Researcher: The target is the mitochondrial serine/threonine-protein phosphatase PGAM5: MKNDNRSPEFLLNAKKYDKASDAEKKKMDEEVKATATRHIILIRHGQYVMDSEKKNLTPLGREQAALVGKRLADSGLKFDGLVMSTMARATETAEIILERMPELKRISCSLLEEGPPYPPVPAVDHWKPPHSEFFSESARIESAFRRHIHRAPPSQKEDSHEIIVCHANVIRYFVCRYVPTSWLIC

The starting nanobody, numbered sequentially, is: EVQLQASGGGLVQAGGSLRLSCAASGSLSSYETLAWYRQSPGKERELVAKSFNGYIRYADSVKGRFTISNDAAKNTVDLQMNSLKPEDTAVYYCNARSYGTPDNPRGGENVWGQGTQVTVSS

Backbone model:
Amino acid sequence: MKNDNRSPEFLLNAKKYDKASDAEKKKMDEEVKATATRHIILIRHGQYVMDSEKKNLTPLGREQAALVGKRLADSGLKFDGLVMSTMARATETAEIILERMPELKRISCSLLEEGPPYPPVPAVDHWKPPHSEFFSESARIESAFRRHIHRAPPSQKEDSHEIIVCHANVIRYFVCRYVPTSWLIC
Amino acid sequence: EVQLQASGGGLVQAGGSLRLSCAASGSLSSYETLAWYRQSPGKERELVAKSFNGYIRYADSVKGRFTISNDAAKNTVDLQMNSLKPEDTAVYYCNARSYGTPDNPRGGENVWGQGTQVTVSS
């Protein structure tokens, strides 16, 4: 886990603006006034069969995915894309969601796979993984964060709604990383 | 580059059978998802059947009556429709989809065939 200097790059741009000269602020205002908002919808995969080789969704898990898909399709929002974890349970969840949005672009990303980015909170003895696994998994999930959770580029003129289908630990990491109030909360 | 051509539609009496076929100009094995959708007048396009990575899903309205399959030798994805009902009257479309990756997000493909009309008379 990293300290406050790992705040999202979006916040750094706001700090740079606040400290800029009047001439720089005017230039930045002209360049970034059209900055849009990216709305990221984080979806955890449906219930799955833990005791199988493939760890696919249960029938209930497929129902959960279908209900989420219907809710998203009926929301009136125009979605701009979906990114899914490569793990079977997340991919199957995403595919069921996409049945109602067949035109939606879909991206498969292995950086979104489940893993333990840091020791559990509240702190306990190692429940299973060695410290080296927490270190390597946090680096991978941080890479996923930086790839997918960032401010809209200046070239984006309208707000977007983007879907990410992944896992509990990854979602928790993203939320805590985005709002780094205290590493003990996560 | 890949083009899909759906065929096999037509007029059939209620209770009859029809087999739709979707031929591809390139290999269908490069696609993660093969599907049949349909659209009735005044309605949105809806999923009929889907094949994804060894998993098959059907709309509730067609379960037990329709079967999706693919024929690697002919490079087609087929829809066998049995016990047809007037409610099955629609234009049927085949679809093949693949994923992009973070480094090539536009590499994913979404290919639709031309529709084929199925009309079920009572």

Modeller: All structures and binding changes here are computed predictions, not measurements.

Researcher: Is T33V with F52L and Y55L an upgrade?

Modeller: Yes, a predicted upgrade, and it becomes the baseline. Binder Val33 packs against target Glu95, replacing a hydrogen bond. Binder Leu52 and Leu55 both reach target Glu92, while hydrogen bonds to target Asn56 and the Glu99 backbone disappear. Compact aliphatic side chains may fit this helix better, though no single edit can take the credit.

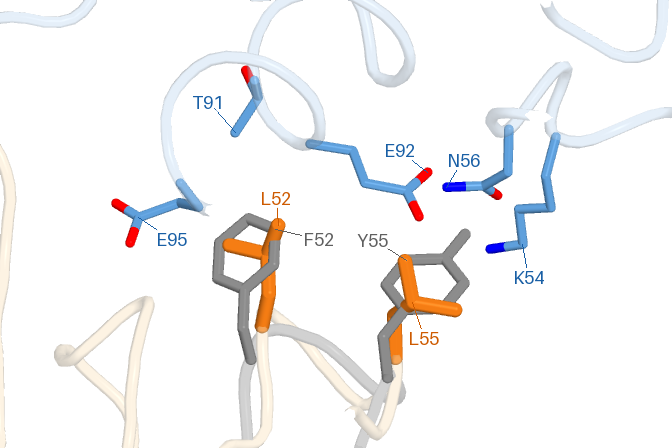
F52L and Y55L near target Asn56, Glu92 and Glu95, with old side chains gray, new ones orange and target residues blue. In every panel, a dashed line is a polar contact in that particular model; some don't hold up in repeat predictions, and the text doesn't count them.

Researcher: Estimate whether R57Y with G100T improves, impairs or maintains binding.

Modeller: It likely impairs binding severely. Binder position 57 trades its salt bridge with target Glu99 for contacts with target Arg62 and Glu92. Binder Thr100 keeps glycine's backbone hydrogen bonds, so the lost charge pair is a plausible cause, although threonine's bulk may contribute.

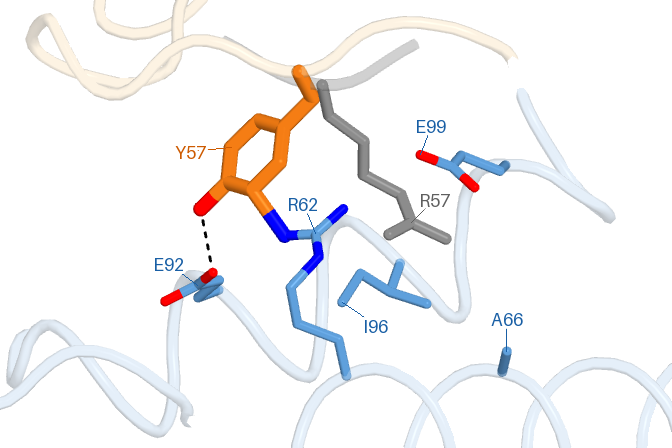
R57Y among target Arg62, Glu92, Ile96 and Glu99.

Researcher: Could G100L, D103W and P105L weaken the interaction?

Modeller: Yes, they are predicted to weaken it greatly. Binder Trp103 touches target Leu111 but gives up aspartate's salt bridge to target Arg147. Both new leucines lie against target Ile107. The added hydrophobic contact apparently cannot offset the lost charge pair or the crowding of the loop.

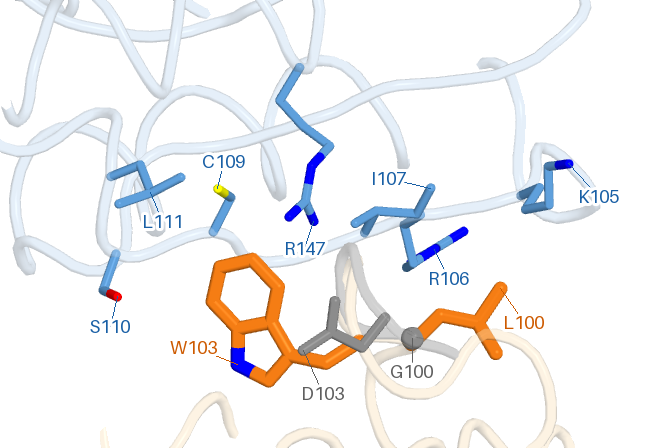
G100L and D103W beside target Ile107, Leu111 and Arg147.

Researcher: Explain briefly how N53K with G108N changes binding.

Modeller: It boosts predicted binding, and both edits join the baseline. Where glycine had no lasting contact, binder Asn108 rests against target Lys105 and hydrogen-bonds to the target's Arg106 backbone. That grip on the strand may explain the gain. Binder position 53 makes no consistent contact before or after, but its effect isn't isolated.

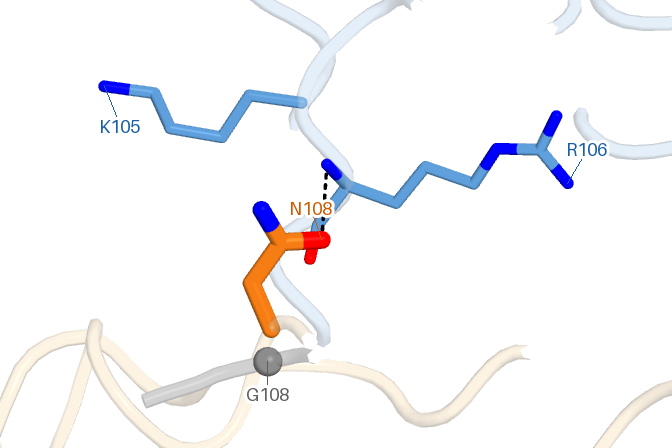
G108N beside target Lys105 and Arg106.

Researcher: Is R57K with G100Q and N108W an upgrade?

Modeller: No, a large predicted downgrade. The replaced residues held target Glu99 and the backbone of target Arg106 and Ser108. The variant cannot be placed reliably, so its contacts cannot tell us why.

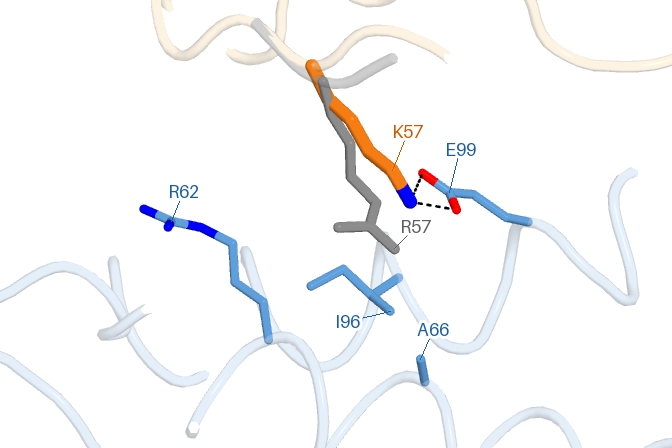
R57K with target Arg62, Ile96 and Glu99.

Researcher: Does R97V improve, impair or maintain binding?

Modeller: It likely improves binding, and it enters the baseline. Binder Arg97 hydrogen-bonded to the target's Pro102 backbone but sat near the positive target Arg106. Valine still packs against that arginine, presumably without the repulsion. Binder Asn108 now leans on it too, and binder Asn110 shifts its hydrogen bond from target Glu103 to the target's Pro102 backbone.

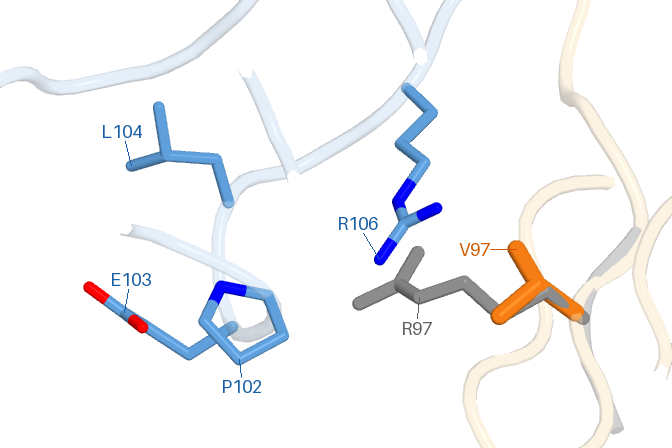
R97V near target Pro102, Glu103 and Arg106.

Researcher: Could L55Y with P105Y weaken the interaction?

Modeller: Yes, it likely does. Binder Tyr105 gains packing against target Ile107, but binder Tyr55 only grazes target Glu92, and binder Leu52 loses that contact. Looser packing on the helix seems to outweigh the gain.

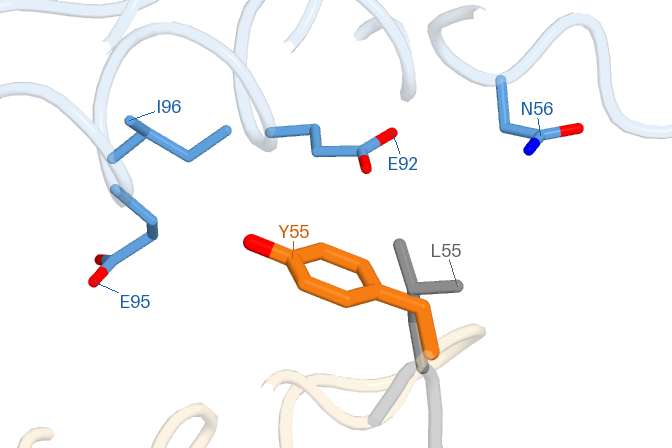
L55Y near target Asn56 and Glu92.

Researcher: What do L52F and V97R do to binding?

Modeller: They erode predicted binding. Binder Phe52 lacks leucine's contact with target Thr91. Binder Arg97 makes two hydrogen bonds to the target backbone but again puts positive charge beside target Arg106, which fits the repulsion idea.

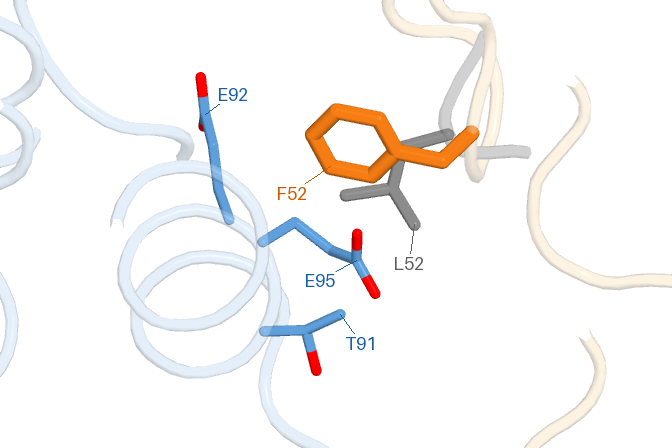
L52F beside target Thr91, Glu92 and Glu95.

Researcher: Is the binder edit P102L an upgrade?

Modeller: No, more of a sidegrade in the prediction, so the baseline keeps proline. Leucine retains target Cys109 and Arg147 and exchanges target Ile107 for His148, apparently an even trade.

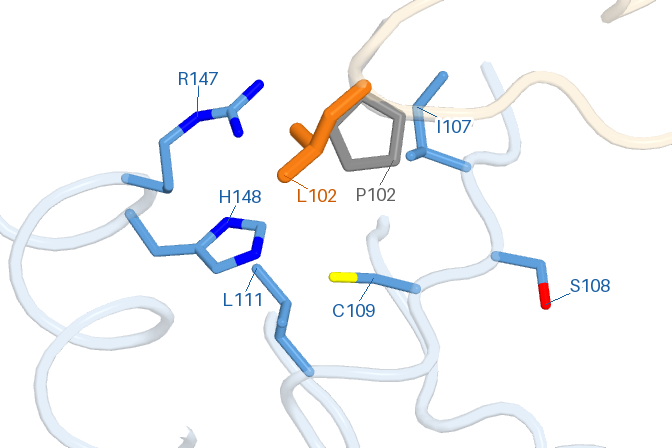
P102L among target Ile107, Cys109, Arg147 and His148.

Researcher: What is your estimate for L52W, T101S and N108V together?

Modeller: They likely impair binding severely, and no dependable binding arrangement emerges. Tryptophan may be too large for leucine's place against the target helix, and valine lacks asparagine's hydrogen-bonding amide, but both are guesses. Binder Thr101 had only marginal contact.

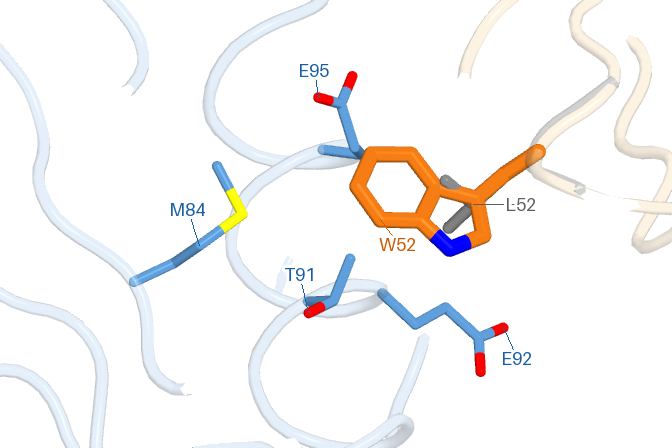
L52W laid onto the baseline pose, with target Thr91, Glu92 and Glu95.

Researcher: Could K50Y weaken the interaction?

Modeller: Yes, it is expected to weaken it sharply. Binder Lys50 forms salt bridges with target Glu95 and Glu99 and hydrogen-bonds to the former's backbone. The variant's placement is uncertain, but a bulky neutral ring probably cannot replace a positive charge between two acids.

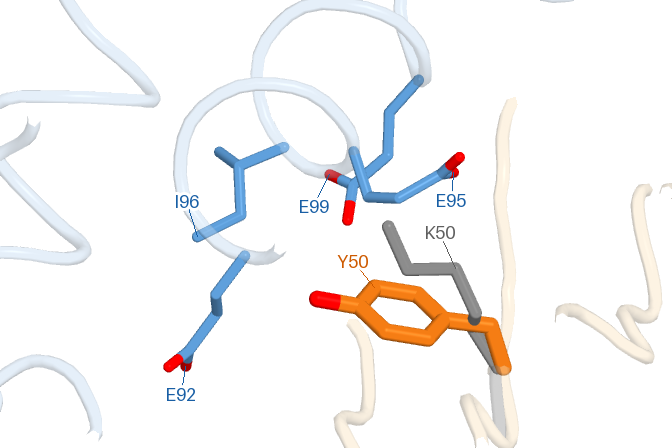
K50Y laid onto the baseline pose, with target Glu95 and Glu99.

Researcher: How does G100D with P102E change binding?

Modeller: It erodes modelled binding. Binder Asp100 keeps the backbone bond to target Ser108 but loses the one to target Arg106. Binder Glu102 swaps proline's packing for a hydrogen bond to target Ser110, and binder Lys50 loses its salt bridge to target Glu95. The two acids seem to unseat the loop.

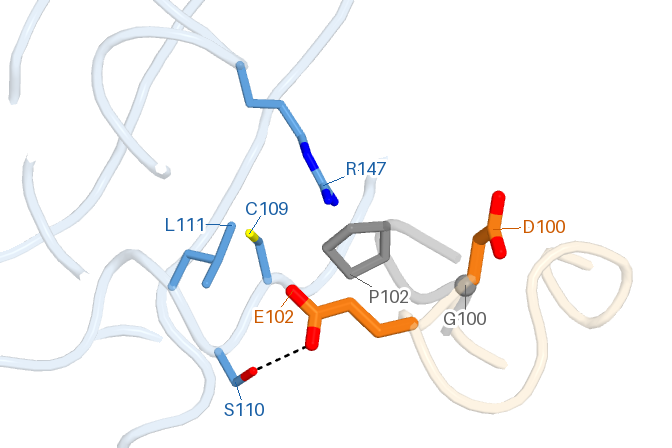
P102E and G100D near target Cys109, Ser110 and Arg147, with the old binder laid onto the new pose.

Researcher: Is R57Y with V97Y and D103E an upgrade?

Modeller: No, a steep computed downgrade. Binder Tyr57 and Tyr97 hydrogen-bond to target Glu92 and the Arg106 backbone, respectively. However, binder positions 57 and 103 lose their salt bridges to target Glu99 and Arg147. Glutamate keeps aspartate's charge yet only brushes that arginine, suggesting that geometry matters too.

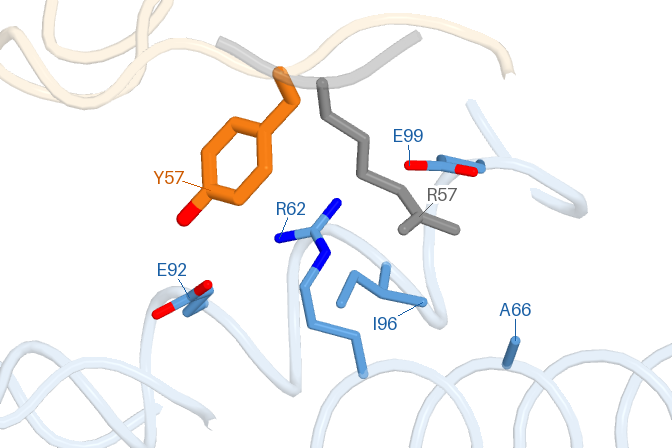
R57Y near target Glu92, Ile96 and Glu99.

Researcher: Would K50E, V97N and G100D improve, impair or maintain binding?

Modeller: They likely impair it greatly. Binder Glu50 replaces two salt bridges with a like charge beside target Glu95, a probable cause. Binder Asn97 and Asp100 retain the earlier contacts, but binder Asn108 lets go of target Arg106.

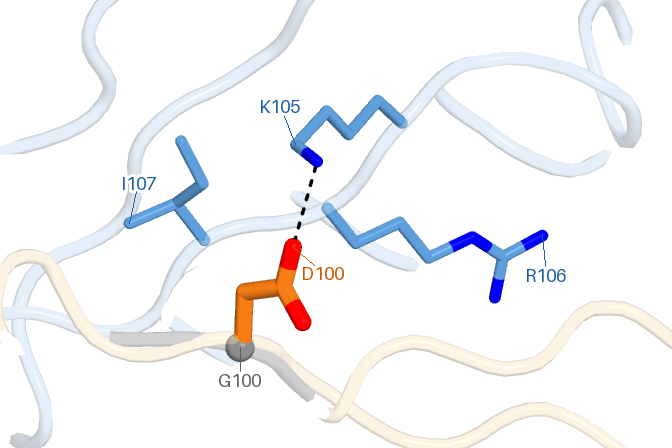
G100D beside target Lys105, Arg106 and Ile107.

Researcher: Could R57K, Y99F and G100H weaken the interaction?

Modeller: Yes, the predicted loss is large. Binder Lys57 keeps the salt bridge to target Glu99 but leaves target Ile96. Binder Phe99 lacks the hydroxyl that bonded to target Glu95, and binder His100 loses both backbone bonds to the target strand. Any of these could contribute.

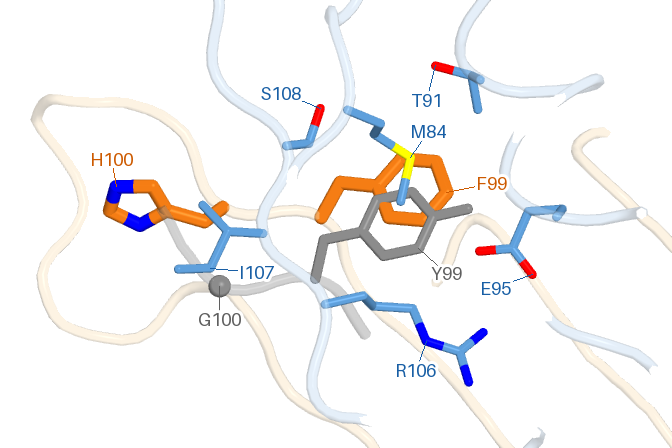
Y99F and G100H with target Met84, Glu95, Arg106 and Ser108.

Researcher: Which design comes out best overall?

Modeller: The one carrying T33V, F52L, N53K, Y55L, R97V and G108N. It has a confidently modelled interface and is predicted to bind far better than the start: EVQLQASGGGLVQAGGSLRLSCAASGSLSSYEVLAWYRQSPGKERELVAKSLKGLIRYADSVKGRFTISNDAAKNTVDLQMNSLKPEDTAVYYCNAVSYGTPDNPRGNENVWGQGTQVTVSS

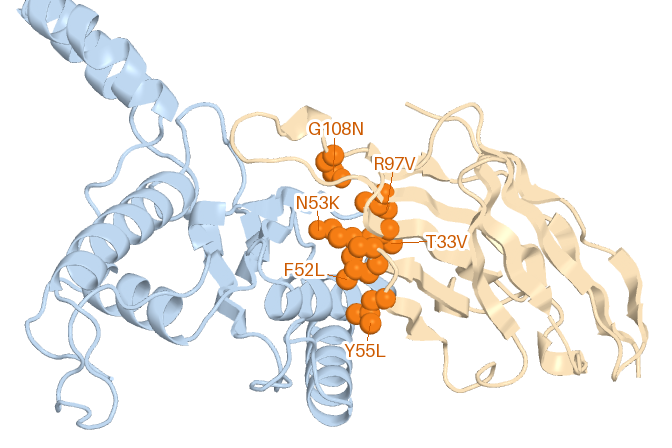
The final complex, with the target pale blue, the binder pale orange and side chains that differ from the start as orange spheres.

Researcher: What does this target want from a binder?

Modeller: At the target's acidic helix, the predictions favor positive binder residues, with Lys50 pairing with target Glu95 and Glu99, and Arg57 with the latter. Around them, binder Val33, Leu52 and Leu55 supply compact packing, and Tyr99 adds a ring and a hydrogen bond.

Along the target strand, they favor binder Gly100 for backbone pairing, Asn108 for a further hydrogen bond, and a small neutral Val97 beside target Arg106. Binder Asp103 pairs with target Arg147, while binder position 102 accepts proline or leucine.

They disfavor an aromatic or acidic residue at binder position 50 and arginine at 97. Every variant replacing binder Arg57, Gly100, Asp103 or Asn108 also fares worse, though always alongside other edits, so those warnings are less certain.